# Nanobody substitutions against a fungal PITH domain

The nanobody covered a patch of an Agaricomycetes PITH domain-containing protein made mostly of loops, bordered by a short strand and helical turns. This surface mixed exposed backbone with hydrophobic and acidic side chains.

Target sequence: MDEATPLDTPSESQAGYGDSTNLFQVVDRDKVNGLNLTVPEDAKELIKSWDMRENTEKYVDSGVDDQLIINVPFTQNVRLRSVLLKLGHGEWAPQRLRLYVNHPSGVGFDEADSLRTQLDIALLQGQSNVTEYPLRVAAFSNVFSISLFFSDAVGEEVTRMYYVGFKGDARQPTKDPNTHLDIAAEHSADAKVIDRLTEKNNTQVQIR

Starting nanobody: EVQLVESGGGLVQAGGSLRLSCVASGITLNGNLTAWYRQPPGNERDWVATILDDKTRAADSVKGRFTVSRDNAKNTLYLQMNSLEPEDTATYYCWDQDSRIWGQGTLVTVSS

All structures and effects on binding came from computation, and none was measured experimentally. Numbering is sequential along each chain and follows no antibody scheme. Each round altered the nanobody and was compared with the reference, the best design up to that point.

## Round 1: N32K, L52Y, Q97D, R100K

In CDR1, N32 had no steady contact, while L52 in CDR2 lay against target V64. In CDR3, Q97 touched target L35 and hydrogen-bonded to the N36 backbone, and R100 rested on target N33.

The set was predicted to improve binding and became the reference. The new residues kept those contacts, and K100 added a hydrogen bond to the target G34 backbone. Framework Y37 gained one to the target L37 backbone, and framework W47 reached target G63, although binder K55 left target V64. The extra backbone bonds may have helped, but no substitution could be credited individually.

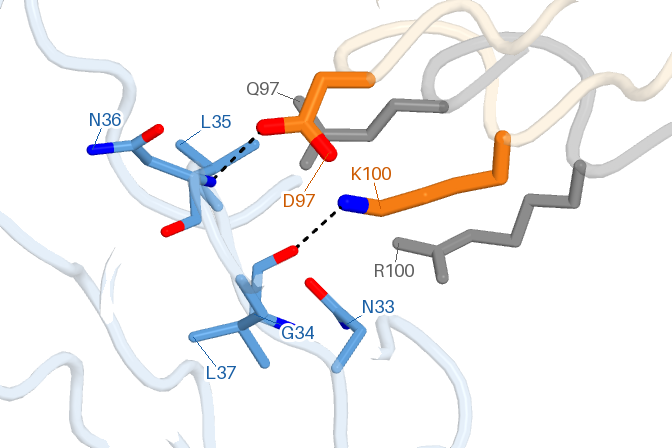
Q97D and R100K beside target N33 to L37, with old side chains gray, new ones orange and target residues blue. Each close-up shows one of several predicted models, with close polar atoms joined by dashes; the text follows the consensus of the predictions, so the two can differ.

## Round 2: K55M

K55 in CDR2 formed a salt bridge with target D65. Methionine was predicted to impair binding severely, leaving no reliable pose. It has similar length but no charge, so the salt bridge was probably important. K55 stayed.

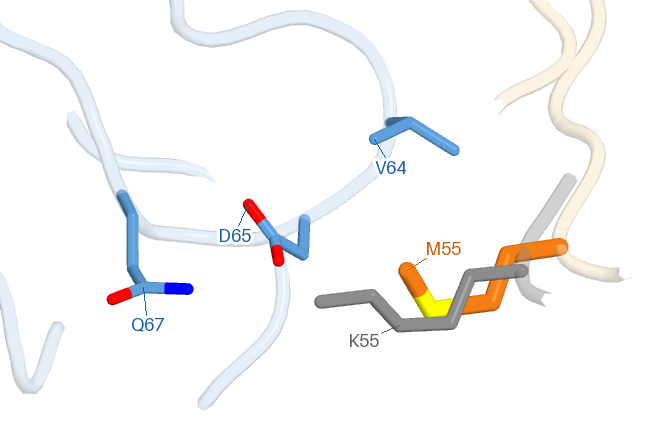
K55M near target V64, D65 and Q67.

## Round 3: L33Q, K55Q, R57K, D97E

L33 in CDR1 touched target N36 and F109, and K55 paired with target D65. R57 in CDR2 hydrogen-bonded to the target S62 and G63 backbone and lay against G63 and V64. D97 held target L35 and N36.

A large predicted impairment of binding ruled this variant out. It could not be placed confidently, and losing the charge at 55 again was one plausible cause.

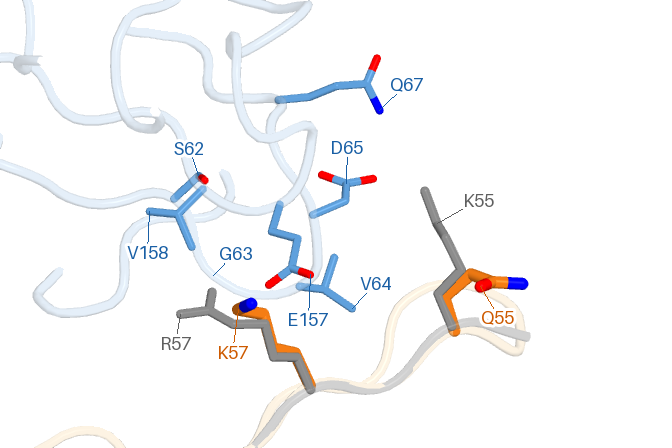
R57K and K55Q laid onto the earlier pose, near target S62 to D65 and V158.

## Round 4: T56R

T56 in CDR2 only grazed target V64. The substitution was predicted to improve binding greatly and was carried forward. Arginine also only grazed V64, while neighbouring K55 now lay against target D65 as well as pairing with it. Added positive charge near that aspartate may have helped, but the contacts did not explain so large a gain.

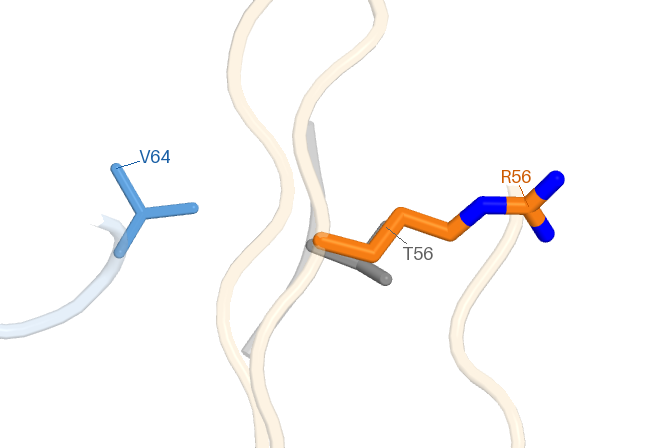
T56R beside target V64.

## Round 5: L33I, T34L, Y52F, A58Y

L33 contacted target N36 and Y52 contacted target V64, whereas T34 in CDR1 and A58 in CDR2 had no stable partners.

Together the changes were predicted to impair binding sharply and were dropped. I33 added target F109, F52 kept V64, and L34 and Y58 found no steady contact. Binder W47 lost target G63. These modest shifts left the result unexplained.

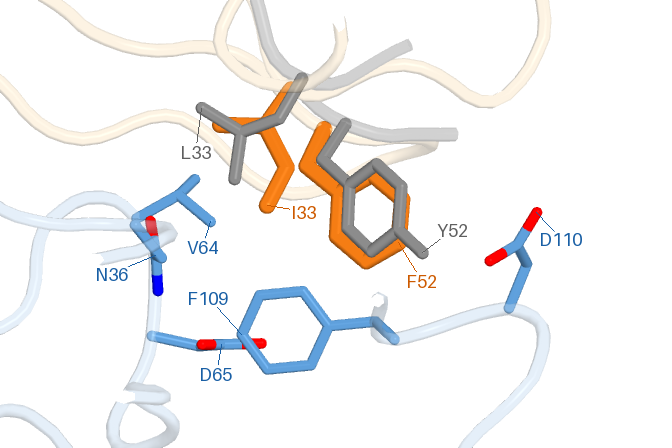
L33I and Y52F near target N36, V64, D65 and F109.

## Round 6: K55R, R57I, D97E, K100G

K55 engaged target D65, and R57 lay on target V64. D97 and K100 held the target's N33 to N36 stretch, partly through backbone hydrogen bonds.

The reference stood, as this combination was predicted to impair binding heavily. No dependable pose emerged. Keeping a positive charge at 55 was apparently not enough with the other positions disturbed.

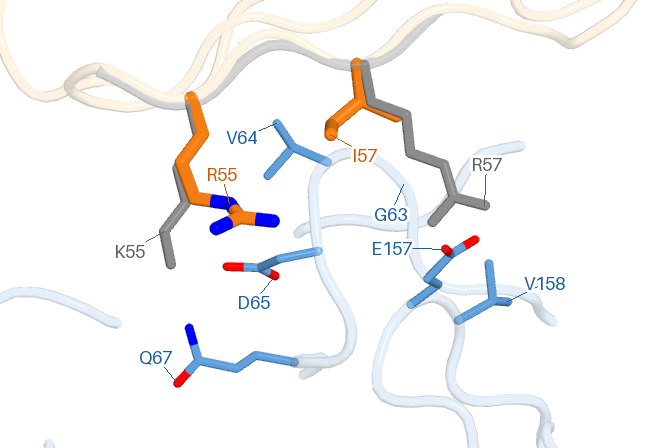
R57I and K55R laid onto the earlier pose, near target G63, V64, D65 and V158.

## Round 7: T50A, R56Q, R57S, K100D

T50 in CDR2 and R57 both met target V64, which R56 brushed. K100 touched target N33 and bonded to the G34 backbone.

The prediction was for greatly impaired binding, without a credible pose, and nothing was kept. Stripping positive charge and shrinking the side chains around V64 could both have contributed.

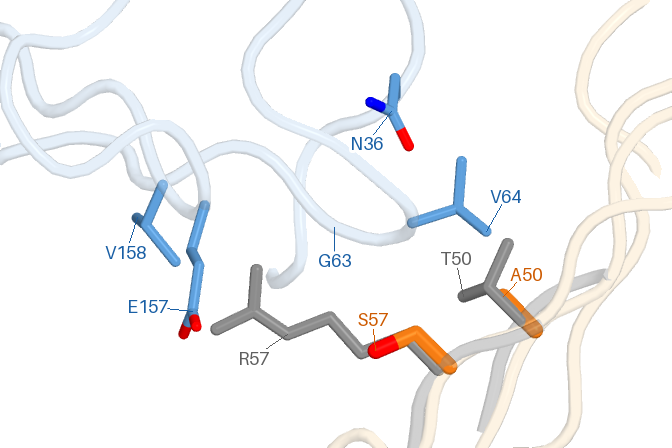
R57S and T50A laid onto the earlier pose, near target N36, G63, V64 and V158.

## Round 8: Y52L, R56T, D98Y, K100R

Y52 rested on target V64 and R56 skimmed it. D98 in CDR3 had no steady partner, and K100 held target N33 and G34.

This set was predicted to impair binding markedly and was discarded, its placement uncertain. Positions 52, 56 and 100 had returned to their starting residues, which probably surrendered earlier gains and obscured any effect of Y98.

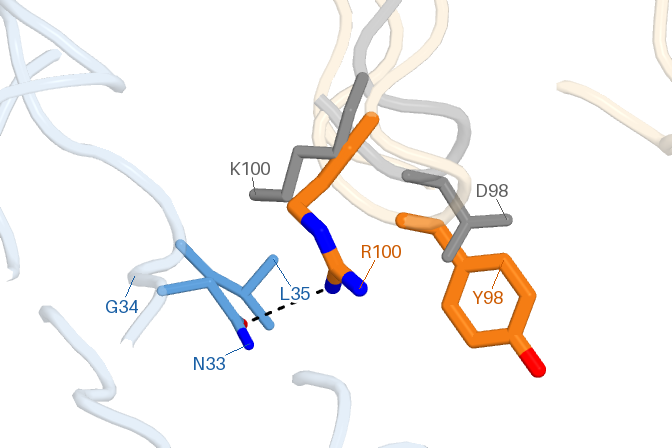
K100R and D98Y near target N33, G34 and L35.

## Round 9: L33Y

L33 sat against target N36. Tyrosine was predicted to impair binding and was not adopted. It additionally reached target V64, D65 and F109 and hydrogen-bonded to D65 and Q67, while binder K32 paired with target D110. However, binder Y52 lost V64, and K55 lost its close packing with D65. The ring may have crowded these CDR2 residues.

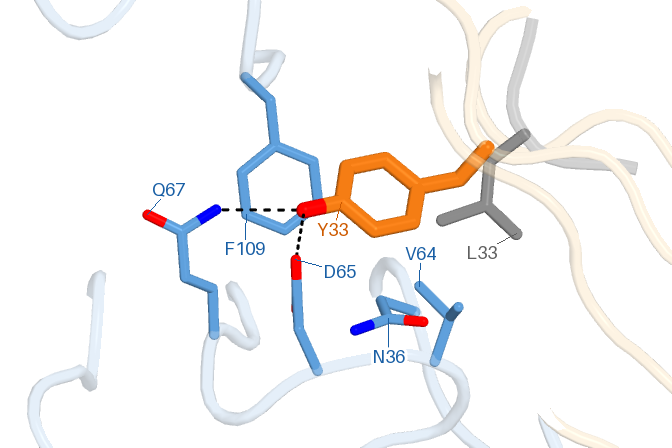
L33Y among target N36, V64, D65, Q67 and F109.

## Round 10: L33I

The leucine against target N36 was exchanged for its isomer. Predicted binding was essentially unchanged, so L33 remained. Isoleucine kept N36 and added target F109, while binder W47 lost target G63. Round 5's loss therefore probably involved its other substitutions.

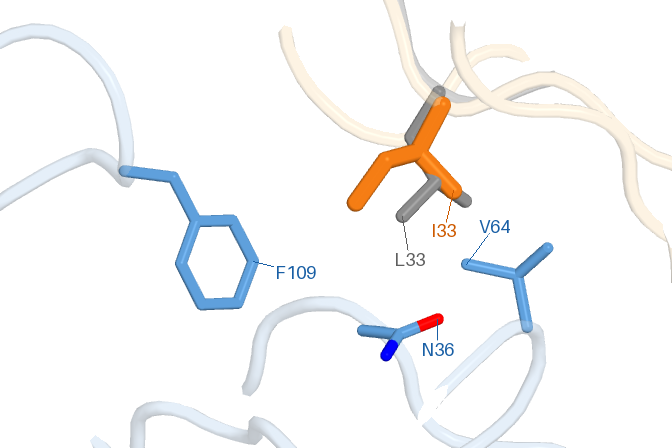
L33I near target N36, V64 and F109.

## Round 11: Y52R

Y52 covered target V64. With arginine there, the model predicted impaired binding, and tyrosine was retained. R52 left V64 for a salt bridge with target D65, and binder W102 gained target P40. Another charge on D65 seemed a poor trade for hydrophobic contact.

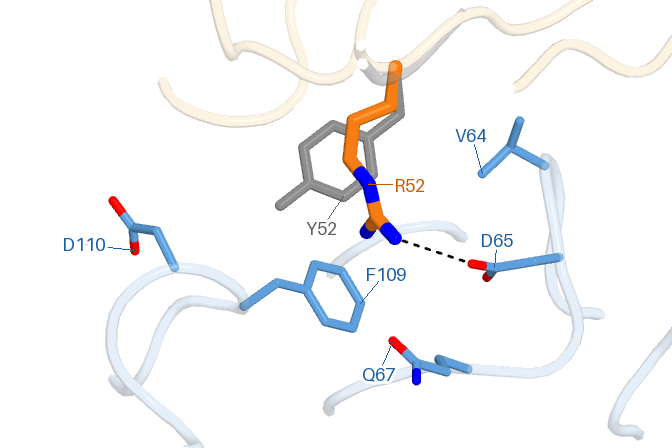
Y52R near target V64, D65 and Q67.

## Round 12: L33F, Y52F, R56S, K100N

L33 met target N36, Y52 and more faintly R56 met target V64, and K100 engaged target N33 and G34.

These substitutions were predicted to impair binding substantially and were set aside. No trustworthy pose remained. Losing R56 was one candidate cause, though the effects could not be separated.

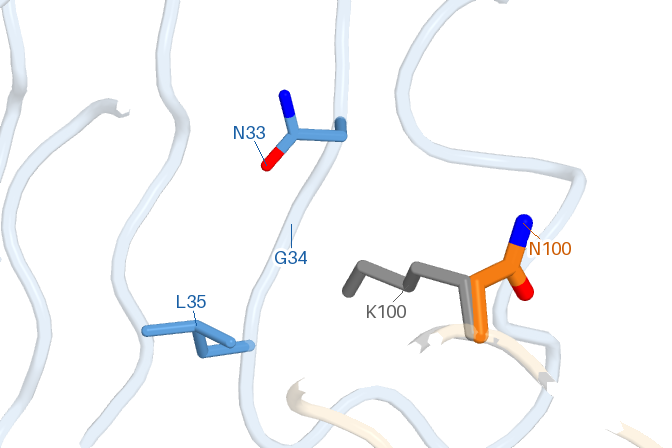
K100N laid onto the earlier pose, near target N33, G34 and L35.

## Round 13: D97Y

D97 touched target L35 and hydrogen-bonded to the N36 backbone. This single change was predicted to impair binding drastically, with no convincing pose, so D97 stayed. Glutamine and aspartate had both made that bond, and a bulky ring probably could not fit in their place.

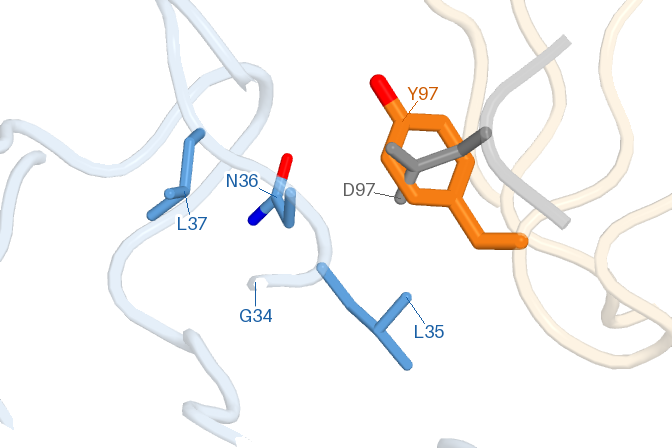
D97Y beside target G34 to L37.

## Round 14: D98W

D98 made no lasting contact with the target. Tryptophan was predicted to improve binding, giving a new reference. Its ring settled against target L35, V107 and G108, probably burying nonpolar surface that aspartate had left unused.

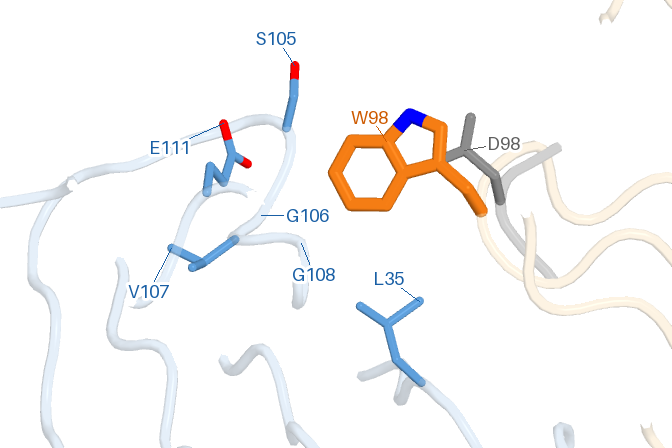
D98W near target L35, V107 and G108.

## Round 15: L33F

L33 still rested on target N36. Phenylalanine was predicted to impair binding strongly and was rejected, despite keeping N36 and adding target V64 and F109. As with tyrosine, the ring may have been too bulky, here without hydrogen bonds to compensate.

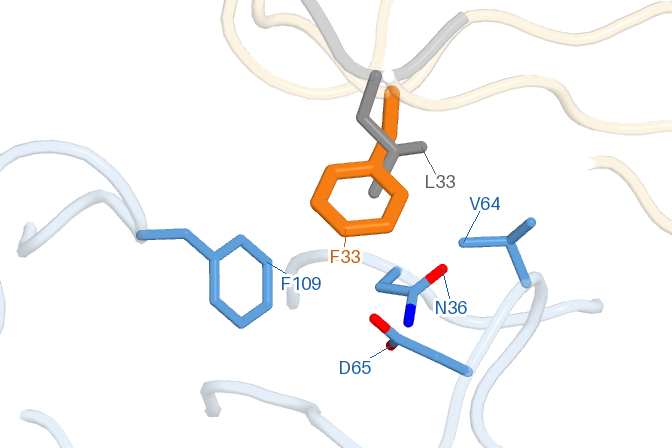
L33F near target N36, V64, D65 and F109.

## The resulting design

The round 14 design was the best overall, carrying N32K, L52Y, T56R, Q97D, D98W and R100K. It had a confidently modelled interface and was predicted to improve binding greatly over the start.

Final nanobody: EVQLVESGGGLVQAGGSLRLSCVASGITLNGKLTAWYRQPPGNERDWVATIYDDKRRAADSVKGRFTVSRDNAKNTLYLQMNSLEPEDTATYYCWDDWSKIWGQGTLVTVSS

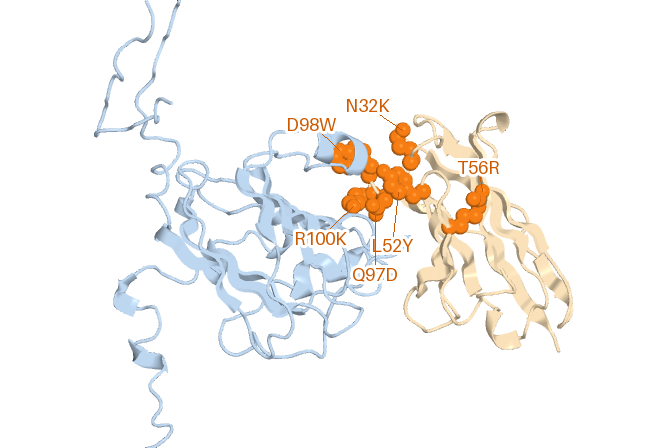
The final complex, with the target pale blue, the binder pale orange and side chains that differ from the start as orange spheres.

## What the predictions favored

In CDR2, the predictions favored lysine at 55 against target D65 and arginine at 56, despite its slight contact. Target V64 was covered by binder T50, Y52 and R57, with R57 also bonding to the G63 backbone.

In CDR3, they favored tryptophan at 98 over target L35, V107 and G108. Polar D97 and K100 bonded to the backbone of target N36 and G34, though their benefit was never isolated. Binder position 33 suited leucine or isoleucine. The aromatic Y37, W47 and W95, never varied, covered target T38 and P40.

The changes to avoid were an uncharged residue at 55, arginine at 52, and aromatic rings at 33 or 97. Bulk was favored where it reached unused hydrophobic surface, but extra contacts in occupied space did not ensure better predicted binding.